Mutations in a nanobody designed against a rubrerythrin domain protein

The starting design was a nanobody modelled against a helical face of its target, a bacterial rubrerythrin diiron-binding domain-containing protein. All structures and effects on binding described here were predicted by computation, and none was measured experimentally.

Target sequence: MNKILQKYIDTAIRAEELAVNFYSKFSRRFHKDSPLQLLLESAAKQKVLDRIYFNALAVKAKLGNYNVKESKVDFTVALDLNHFFQDIEIVGDHSALKSLFTRAKGFQDALVAYYESIAHIFHNETEFMRIIDYNKSLGEEIQNLMIKESDLPE

Starting nanobody: QVQLQESGGGLVQAGESLRLSCAASGGTFSITAMGWFRQAPGKEREFVASIFVDSGLTYAMDFVKGRFTISRDNSKNTLYLQMNSLKPEDTAVYYCAAWTLRRIGGFLLNSAYWGQGTQVTVSS

Computed backbone of the complex, before any changes:
């Protein structure tokens, strides 16, 4: 398997794995079944599926189904995403809610940029494009909540 | 509202095969992925295998790799798990799962649905 292709898939798997834990903990800051709890729990659930999807891509890539030419991929986008791993890896019980929204927004934006930069390697297939669309939608909702401070639950 | 019904479980001897089925109904249009989980007595539910509906892409955990094959009949909205070379450690209740993704009020929300489970027992 191409080492660069493996690196891109492994980066996605790690990103989704960290996000599962982050959104799971974030959702527990809200009352069960409240709109925000449901949104964030939904995010954690979707991240589990995204991780499974990228694991499936790794298996398919071992069979030689994809090609990567180094000159056609923007390496700096992968580096930008890695900078956000620290932001979402550690979530304390007393983390400020606005901080959690800010970390989530930064991570989602970097993740979308990353996925958009590599989607062509995987032929822009429907499941990959759905993952991008979901992550864009989640980032937009997080941004809207950051703007409407009076709507944040205590 | 997606409803899931498993069937095909039973008692078999080690080395034998079983085929599990899961019929999906209600709101199946929005299903993006389906999968199988299992839960042995005293253990937490664990992921076994999944299939993504539109691509047909599958993934199975290493502990069943080469023995279990997941598939789906789109025309019947039915998920299958072909289980070959069964071992006593495969004894568990097997659950069908389905995930939907729907736009509700501008939000894309994931929902997960579960069947009631089917017992698989593998004797030595």
């Amino acid at each position: 398997m191409n080492k660069i292709l493996q690196k891109y898939i492994d980066t996605a798997i790690r990103a989704e794995e960290l996000a599962v834990n982050f959104y799971s903990k974030f959702s527990r800051r809200f009352h069960k079944d409240s709109p925000l709890q449901l949104l964030l729990e939904s995010a954690a659930k979707q991240k589990v599926l995204d991780r499974i999807y990228f694991n499936a891509l790794a298996v398919k890539a071992k069979l030689g189904n994809y090609n990567v030419k180094e000159s056609k991929v923007d390496f700096t986008v992968a580096l930008d995403l890695n900078h956000f791993f620290q932001d979402i890896e550690i979530v304390g019980d007393h983390s400020a809610l606005k901080s959690l929204f800010t970390r989530a927004k930064g991570f989602q934006d970097a993740l979308v940029a990353y996925y958009e930069s590599i989607a062509h390697i995987f032929h822009n297939e429907t499941e990959f494009m759905r993952i991008i669309d979901y992550n864009k939608s989640l980032g937009e909702e997080i941004q809207n909540l950051m703007i409407k401070e009076s709507d944040l639950p205590e | 509202q997606v409803q899931l019904q498993e069937s095909g479980g039973g008692l078999v001897q080690a080395g034998e095969s079983l085929r599990l089925s899961c019929a999906a109904s209600g709101g199946t249009f929005s299903i993006t992925a389906m999968g199988w989980f299992r839960q042995a007595p005293g253990k937490e539910r664990e992921f076994v295998a999944s299939i993504f509906v539109d691509s047909g892409l599958t993934y199975a955990m290493d502990f069943v790799k080469g023995r279990f094959t997941i598939s789906r009949d789109n025309s019947k909205n039915t998920l299958y798990l072909q289980m070959n070379s069964l071992k006593p450690e495969d004894t568990a209740v097997y659950y069908c799962a389905a995930w939907t993704l729907r736009r509700i009020g501008g939000f894309l929300l994931n929902s997960a649905y579960w069947g009631q489970g089917t017992q698989v027992t593998v004797s030595s």

Residues are numbered sequentially along each chain, not by an antibody scheme. The binder's Ala33, Phe47, Phe52, Leu57, Tyr59 and Trp99 covered a largely hydrophobic strip that included target Leu49, Ile52, Tyr53, Ala56 and Val59. Binder Thr32, Asp54 and Leu101 gathered around target Arg130, while CDR3 residues 107 to 110 spanned the target's Leu39 to Gln46 and Tyr134 to Glu141 stretches. Each candidate was made from, and compared with, the best design so far, called the working design.

The first candidate, L101V, was predicted to be severely damaging. In CDR3, Leu101 had rested against target Arg130 and Tyr134, and with valine no reliable complex emerged. The shorter, beta-branched side chain may have been unable to reach those residues.

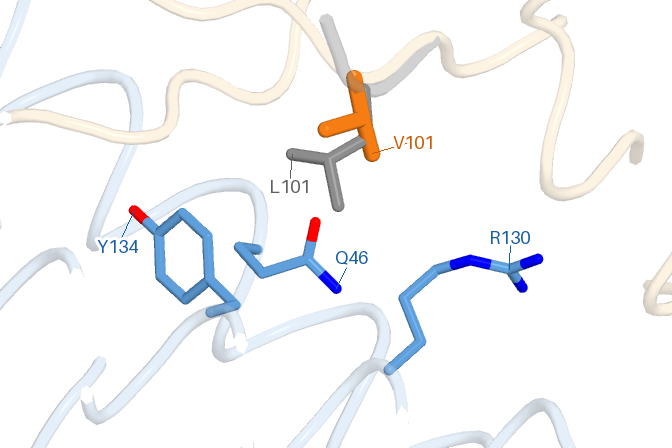
L101V overlaid on the earlier pose near target Gln46, Arg130 and Tyr134, with the old side chain gray, the new one orange and target residues blue. Throughout, dashed lines are the polar contacts of just the one model drawn; some don't hold up in repeat predictions, and the text doesn't count them.

With D54Y/Y59R, both in CDR2, predicted affinity fell sharply. Asp54 had touched target Thr126 and formed a salt bridge with Arg130, while Tyr59 had lain across target Ile52, Asn55, Ala56 and Val59. The candidate could not be placed with confidence. A charge may suit that mostly nonpolar patch poorly, although the two mutations were not separated.

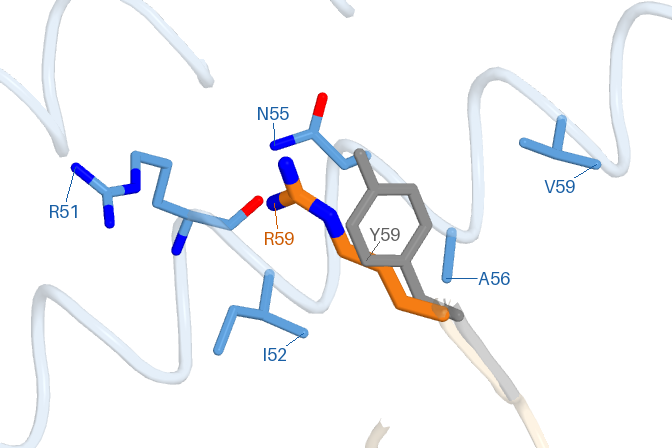
Y59R on the earlier pose, with target Arg51, Ile52, Asn55, Ala56 and Val59.

T32V/N110A was expected to be a much weaker binder. Thr32 in CDR1 had contacted target Arg130. Asn110 in CDR3 had touched target Lys45 and hydrogen-bonded to Ser42 through its backbone and to Gln46 through its side chain. Both mutations removed polar groups, but without a dependable pose the cause remained unclear.

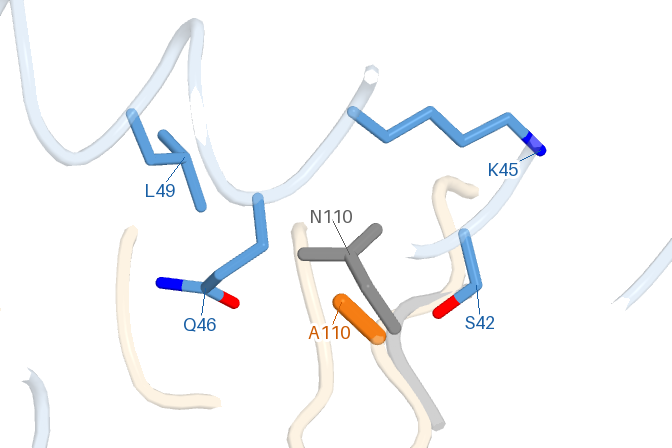
N110A on the earlier pose, with target Ser42, Lys45, Gln46 and Leu49.

L57Y/G106N was expected to reduce affinity greatly. The binder's Leu57 in CDR2 had nestled against target Tyr53, Ala56 and Lys60, whereas Gly106 in CDR3 had only grazed Ser137 and Glu141. No convincing complex was obtained, perhaps because tyrosine was too bulky or because the loop needed glycine's flexibility.

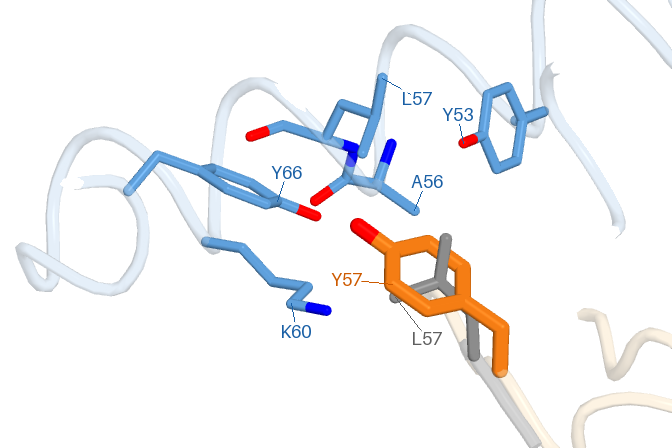
Binder mutation L57Y, with the target's Tyr53, Ala56, Leu57, Lys60 and Tyr66.

The CDR3 pair F107Y/N110A was predicted to be advantageous and became the working design. Tyr107 kept phenylalanine's contact with target Glu141 but not with Leu39. Ala110 retained the backbone hydrogen bond to target Ser42 and still touched Gln46, though without a hydrogen bond to it, and binder Trp99 gained contact with target Ile52. Neither mutation could be credited alone, but the earlier loss with T32V/N110A now seemed to involve Val32 or that particular combination.

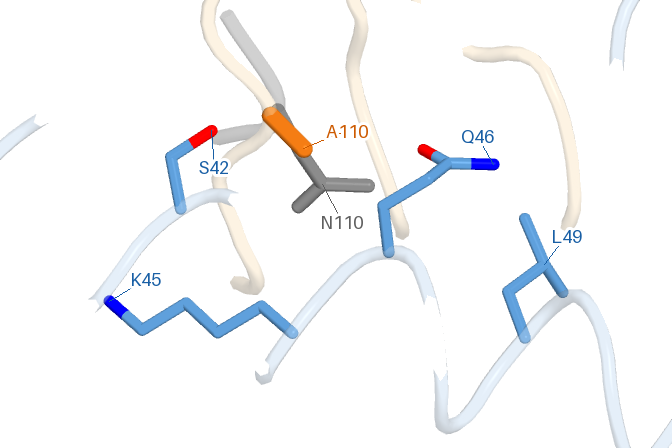
N110A, with target Ser42, Lys45, Gln46 and Leu49.

F52Y/D54Y, in CDR2, lowered predicted affinity steeply and left the binding mode uncertain. Phe52 had been surrounded by target Leu49, Ile52, Tyr53 and Glu127, and Asp54 had paired with Arg130. Burying a hydroxyl in a largely hydrophobic site or losing the charge pair could have been responsible.

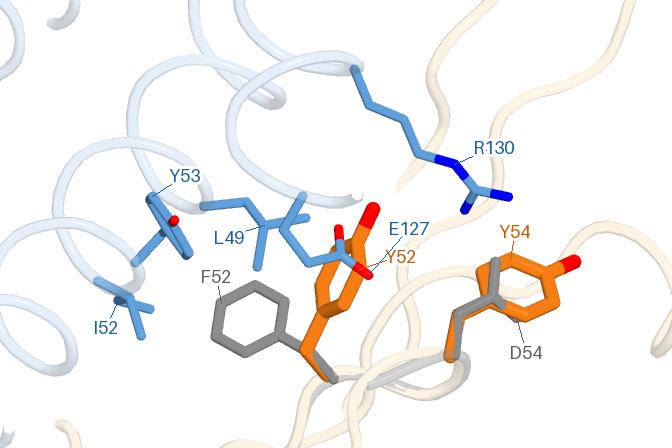
F52Y/D54Y on the earlier pose, with target Leu49, Ile52, Tyr53, Glu127 and Arg130.

S55Q/L109G was predicted to be highly damaging. Ser55 in CDR2 had scarcely reached target Glu127, while Leu109 in CDR3 had leaned on Leu39 and Ser42. Glycine would remove that packing and loosen the loop, but no trustworthy pose was available, and the larger glutamine may also have contributed.

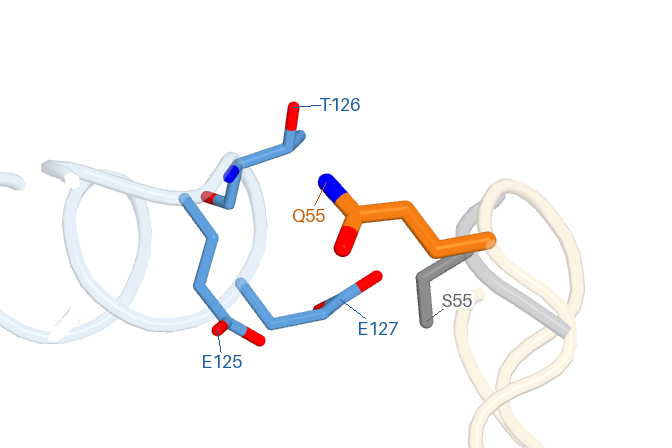
S55Q on the earlier pose, with target Glu125, Thr126 and Glu127.

D54L/A110S was expected to be a far weaker binder, and its placement was unresolved. Leucine could not reproduce the salt bridge from Asp54 to target Arg130, and serine added a hydroxyl where Ala110 had met target Ser42 and Gln46. Either change might have mattered.

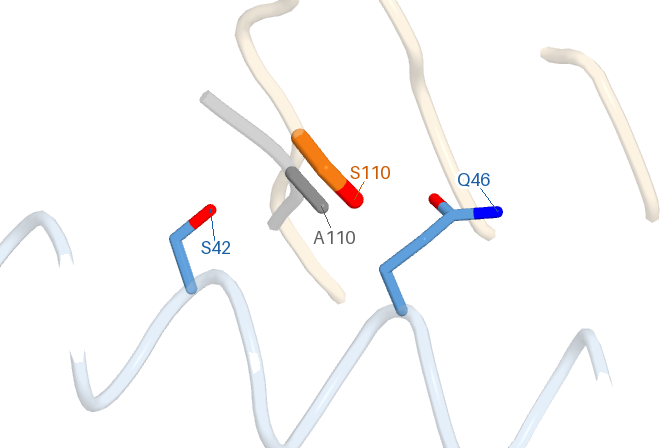
A110S on the earlier pose, with target Ser42 and Gln46.

D54Y alone was predicted to be tolerated, with about the same affinity, and was not carried forward. Tyrosine lay against target Arg130, apparently compensating for the salt bridge, as aromatic rings often pack well with arginine. This implicated F52Y, alone or in combination, in the loss with F52Y/D54Y, and less directly cast suspicion on Y59R.

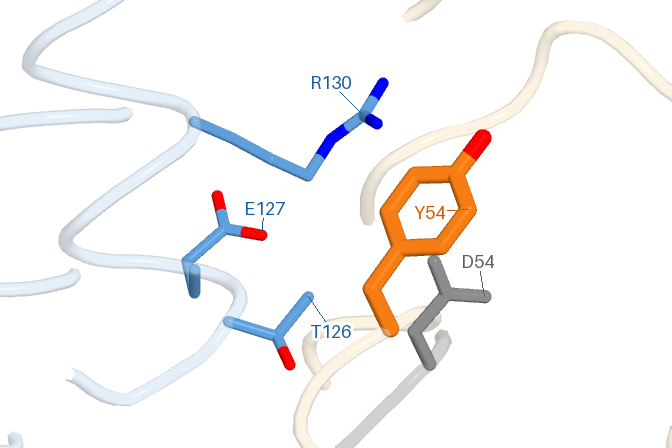
D54Y, with target Thr126, Glu127 and Arg130.

For Y59M/W99Y, predicted affinity dropped substantially. Tyr59 in CDR2 had covered target Asn55, Ala56 and Val59, and Trp99 in CDR3 had covered Leu49 and Ile52. The candidate had no well-defined pose, plausibly because it gave up aromatic surface at both ends of the hydrophobic strip.

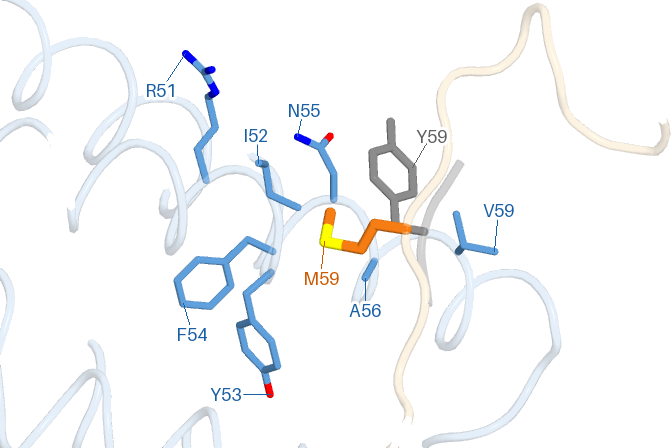
Y59M on the earlier pose, with target Arg51 to Ala56 and Val59.

Y107R was expected to enhance affinity and was adopted into the working design. Tyrosine had simply rested on target Glu141, whereas arginine kept that contact and added a salt bridge. Elsewhere, binder Thr32 regained contact with target Arg130, and binder Ala112 reached target Lys45. A direct polar interaction with the glutamate probably helped.

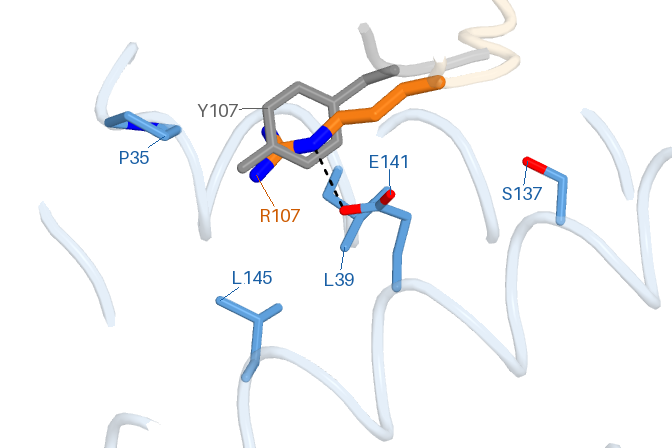
Y107R, with target Pro35, Leu39, Ser137, Glu141 and Leu145.

R107T left predicted affinity essentially unchanged, so arginine stayed. Threonine still touched target Glu141 and replaced the salt bridge with a hydrogen bond. This suggested that a well-placed neutral donor could serve the carboxylate about as well as a positive charge.

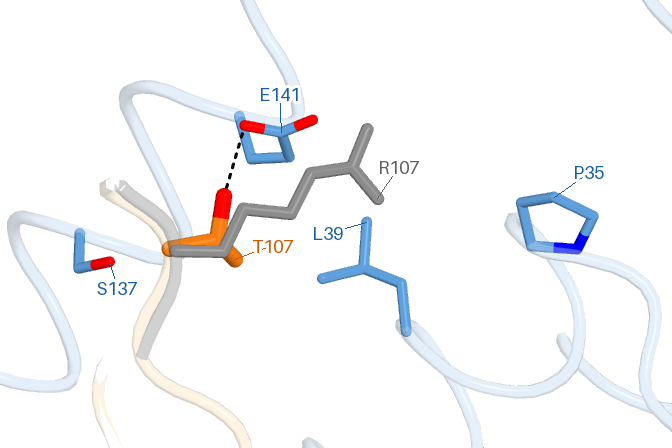
R107T, with target Pro35, Leu39, Ser137 and Glu141.

A110R was predicted to be strongly damaging. Arginine preserved alanine's contacts with target Ser42 and Gln46, added a hydrogen bond to Gln46 and reached Lys45 and Leu49. However, binder Trp99 lost a hydrogen bond to the backbone of target Lys45. Crowding, or a positive charge beside that lysine, may have outweighed the extra contacts.

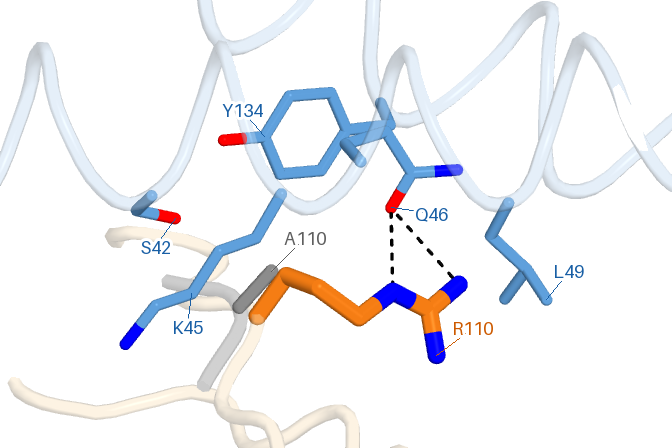
A110R, with target Ser42, Lys45, Gln46, Leu49 and Tyr134.

L109M/A110Q was expected to reduce affinity markedly. These CDR3 neighbours had contacted target Leu39, Ser42 and Gln46, and their replacements could not be positioned reliably. Glutamine may have been too long for position 110, though an effect of methionine could not be excluded.

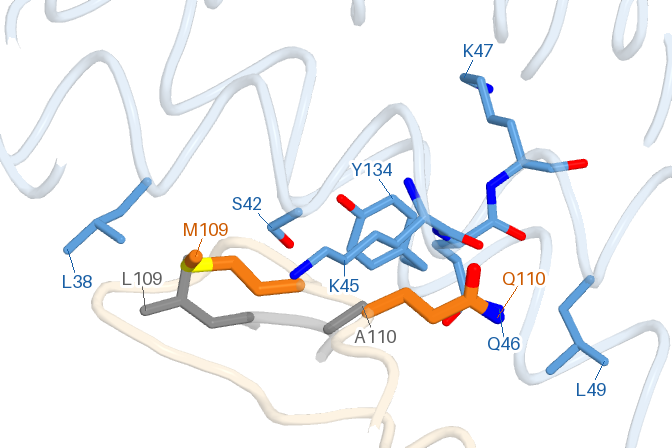
L109M/A110Q on the earlier pose, with target residues including Ser42, Lys45, Gln46 and Leu49.

L109W was predicted to be roughly neutral and was not retained. Leucine had touched target Leu39, whereas tryptophan made no consistent contact with the target. That packing therefore seemed dispensable, and its loss alone was unlikely to explain the result for S55Q/L109G.

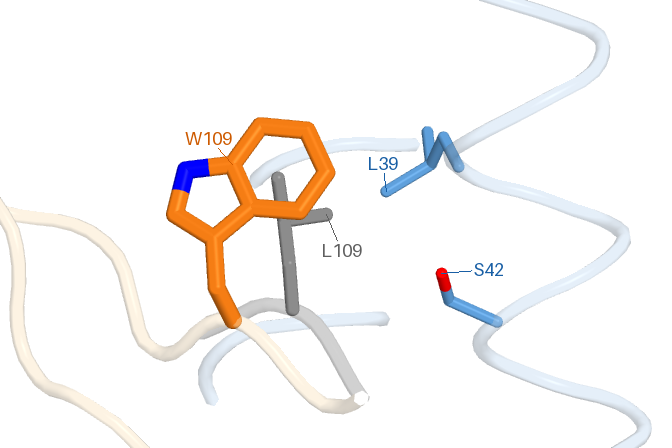
L109W, with target Leu39 and Ser42.

The best design overall differed from the start by F107R/N110A. It had a confidently modelled interface and was expected to be a stronger binder than the starting nanobody.

Final nanobody: QVQLQESGGGLVQAGESLRLSCAASGGTFSITAMGWFRQAPGKEREFVASIFVDSGLTYAMDFVKGRFTISRDNSKNTLYLQMNSLKPEDTAVYYCAAWTLRRIGGRLLASAYWGQGTQVTVSS

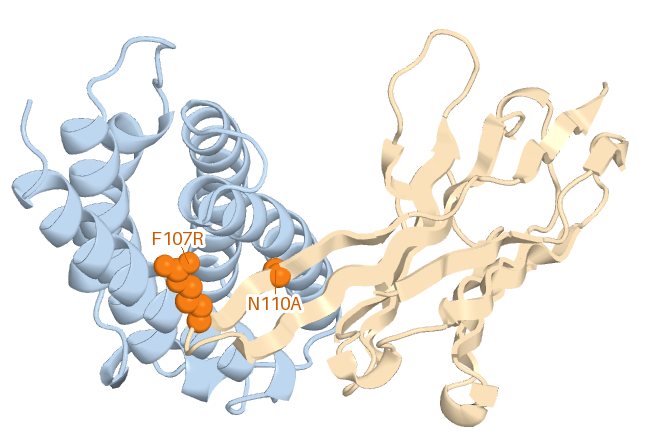
The final complex, with the target pale blue, the binder pale orange and the F107R/N110A side chains as orange spheres.

Taken together, the predictions favored a binder that covered the target's Leu49 to Val59 strip with aromatic and aliphatic side chains, namely Phe52, Leu57, Tyr59 and Trp99, although these were mutated only in pairs. They favored leucine over valine at binder position 101, against target Arg130 and Tyr134, and a side chain at 107 that bonded directly to target Glu141, as arginine and threonine did. Alanine suited binder position 110, where the backbone supplied the bond to target Ser42. There was latitude at binder positions 54 (aspartate or tyrosine) and 109 (leucine or tryptophan). The clearest things to avoid were valine at 101 and arginine at 110, followed, less certainly, by a hydroxyl on Phe52 and by added charge or reduced aromatic surface over the hydrophobic strip.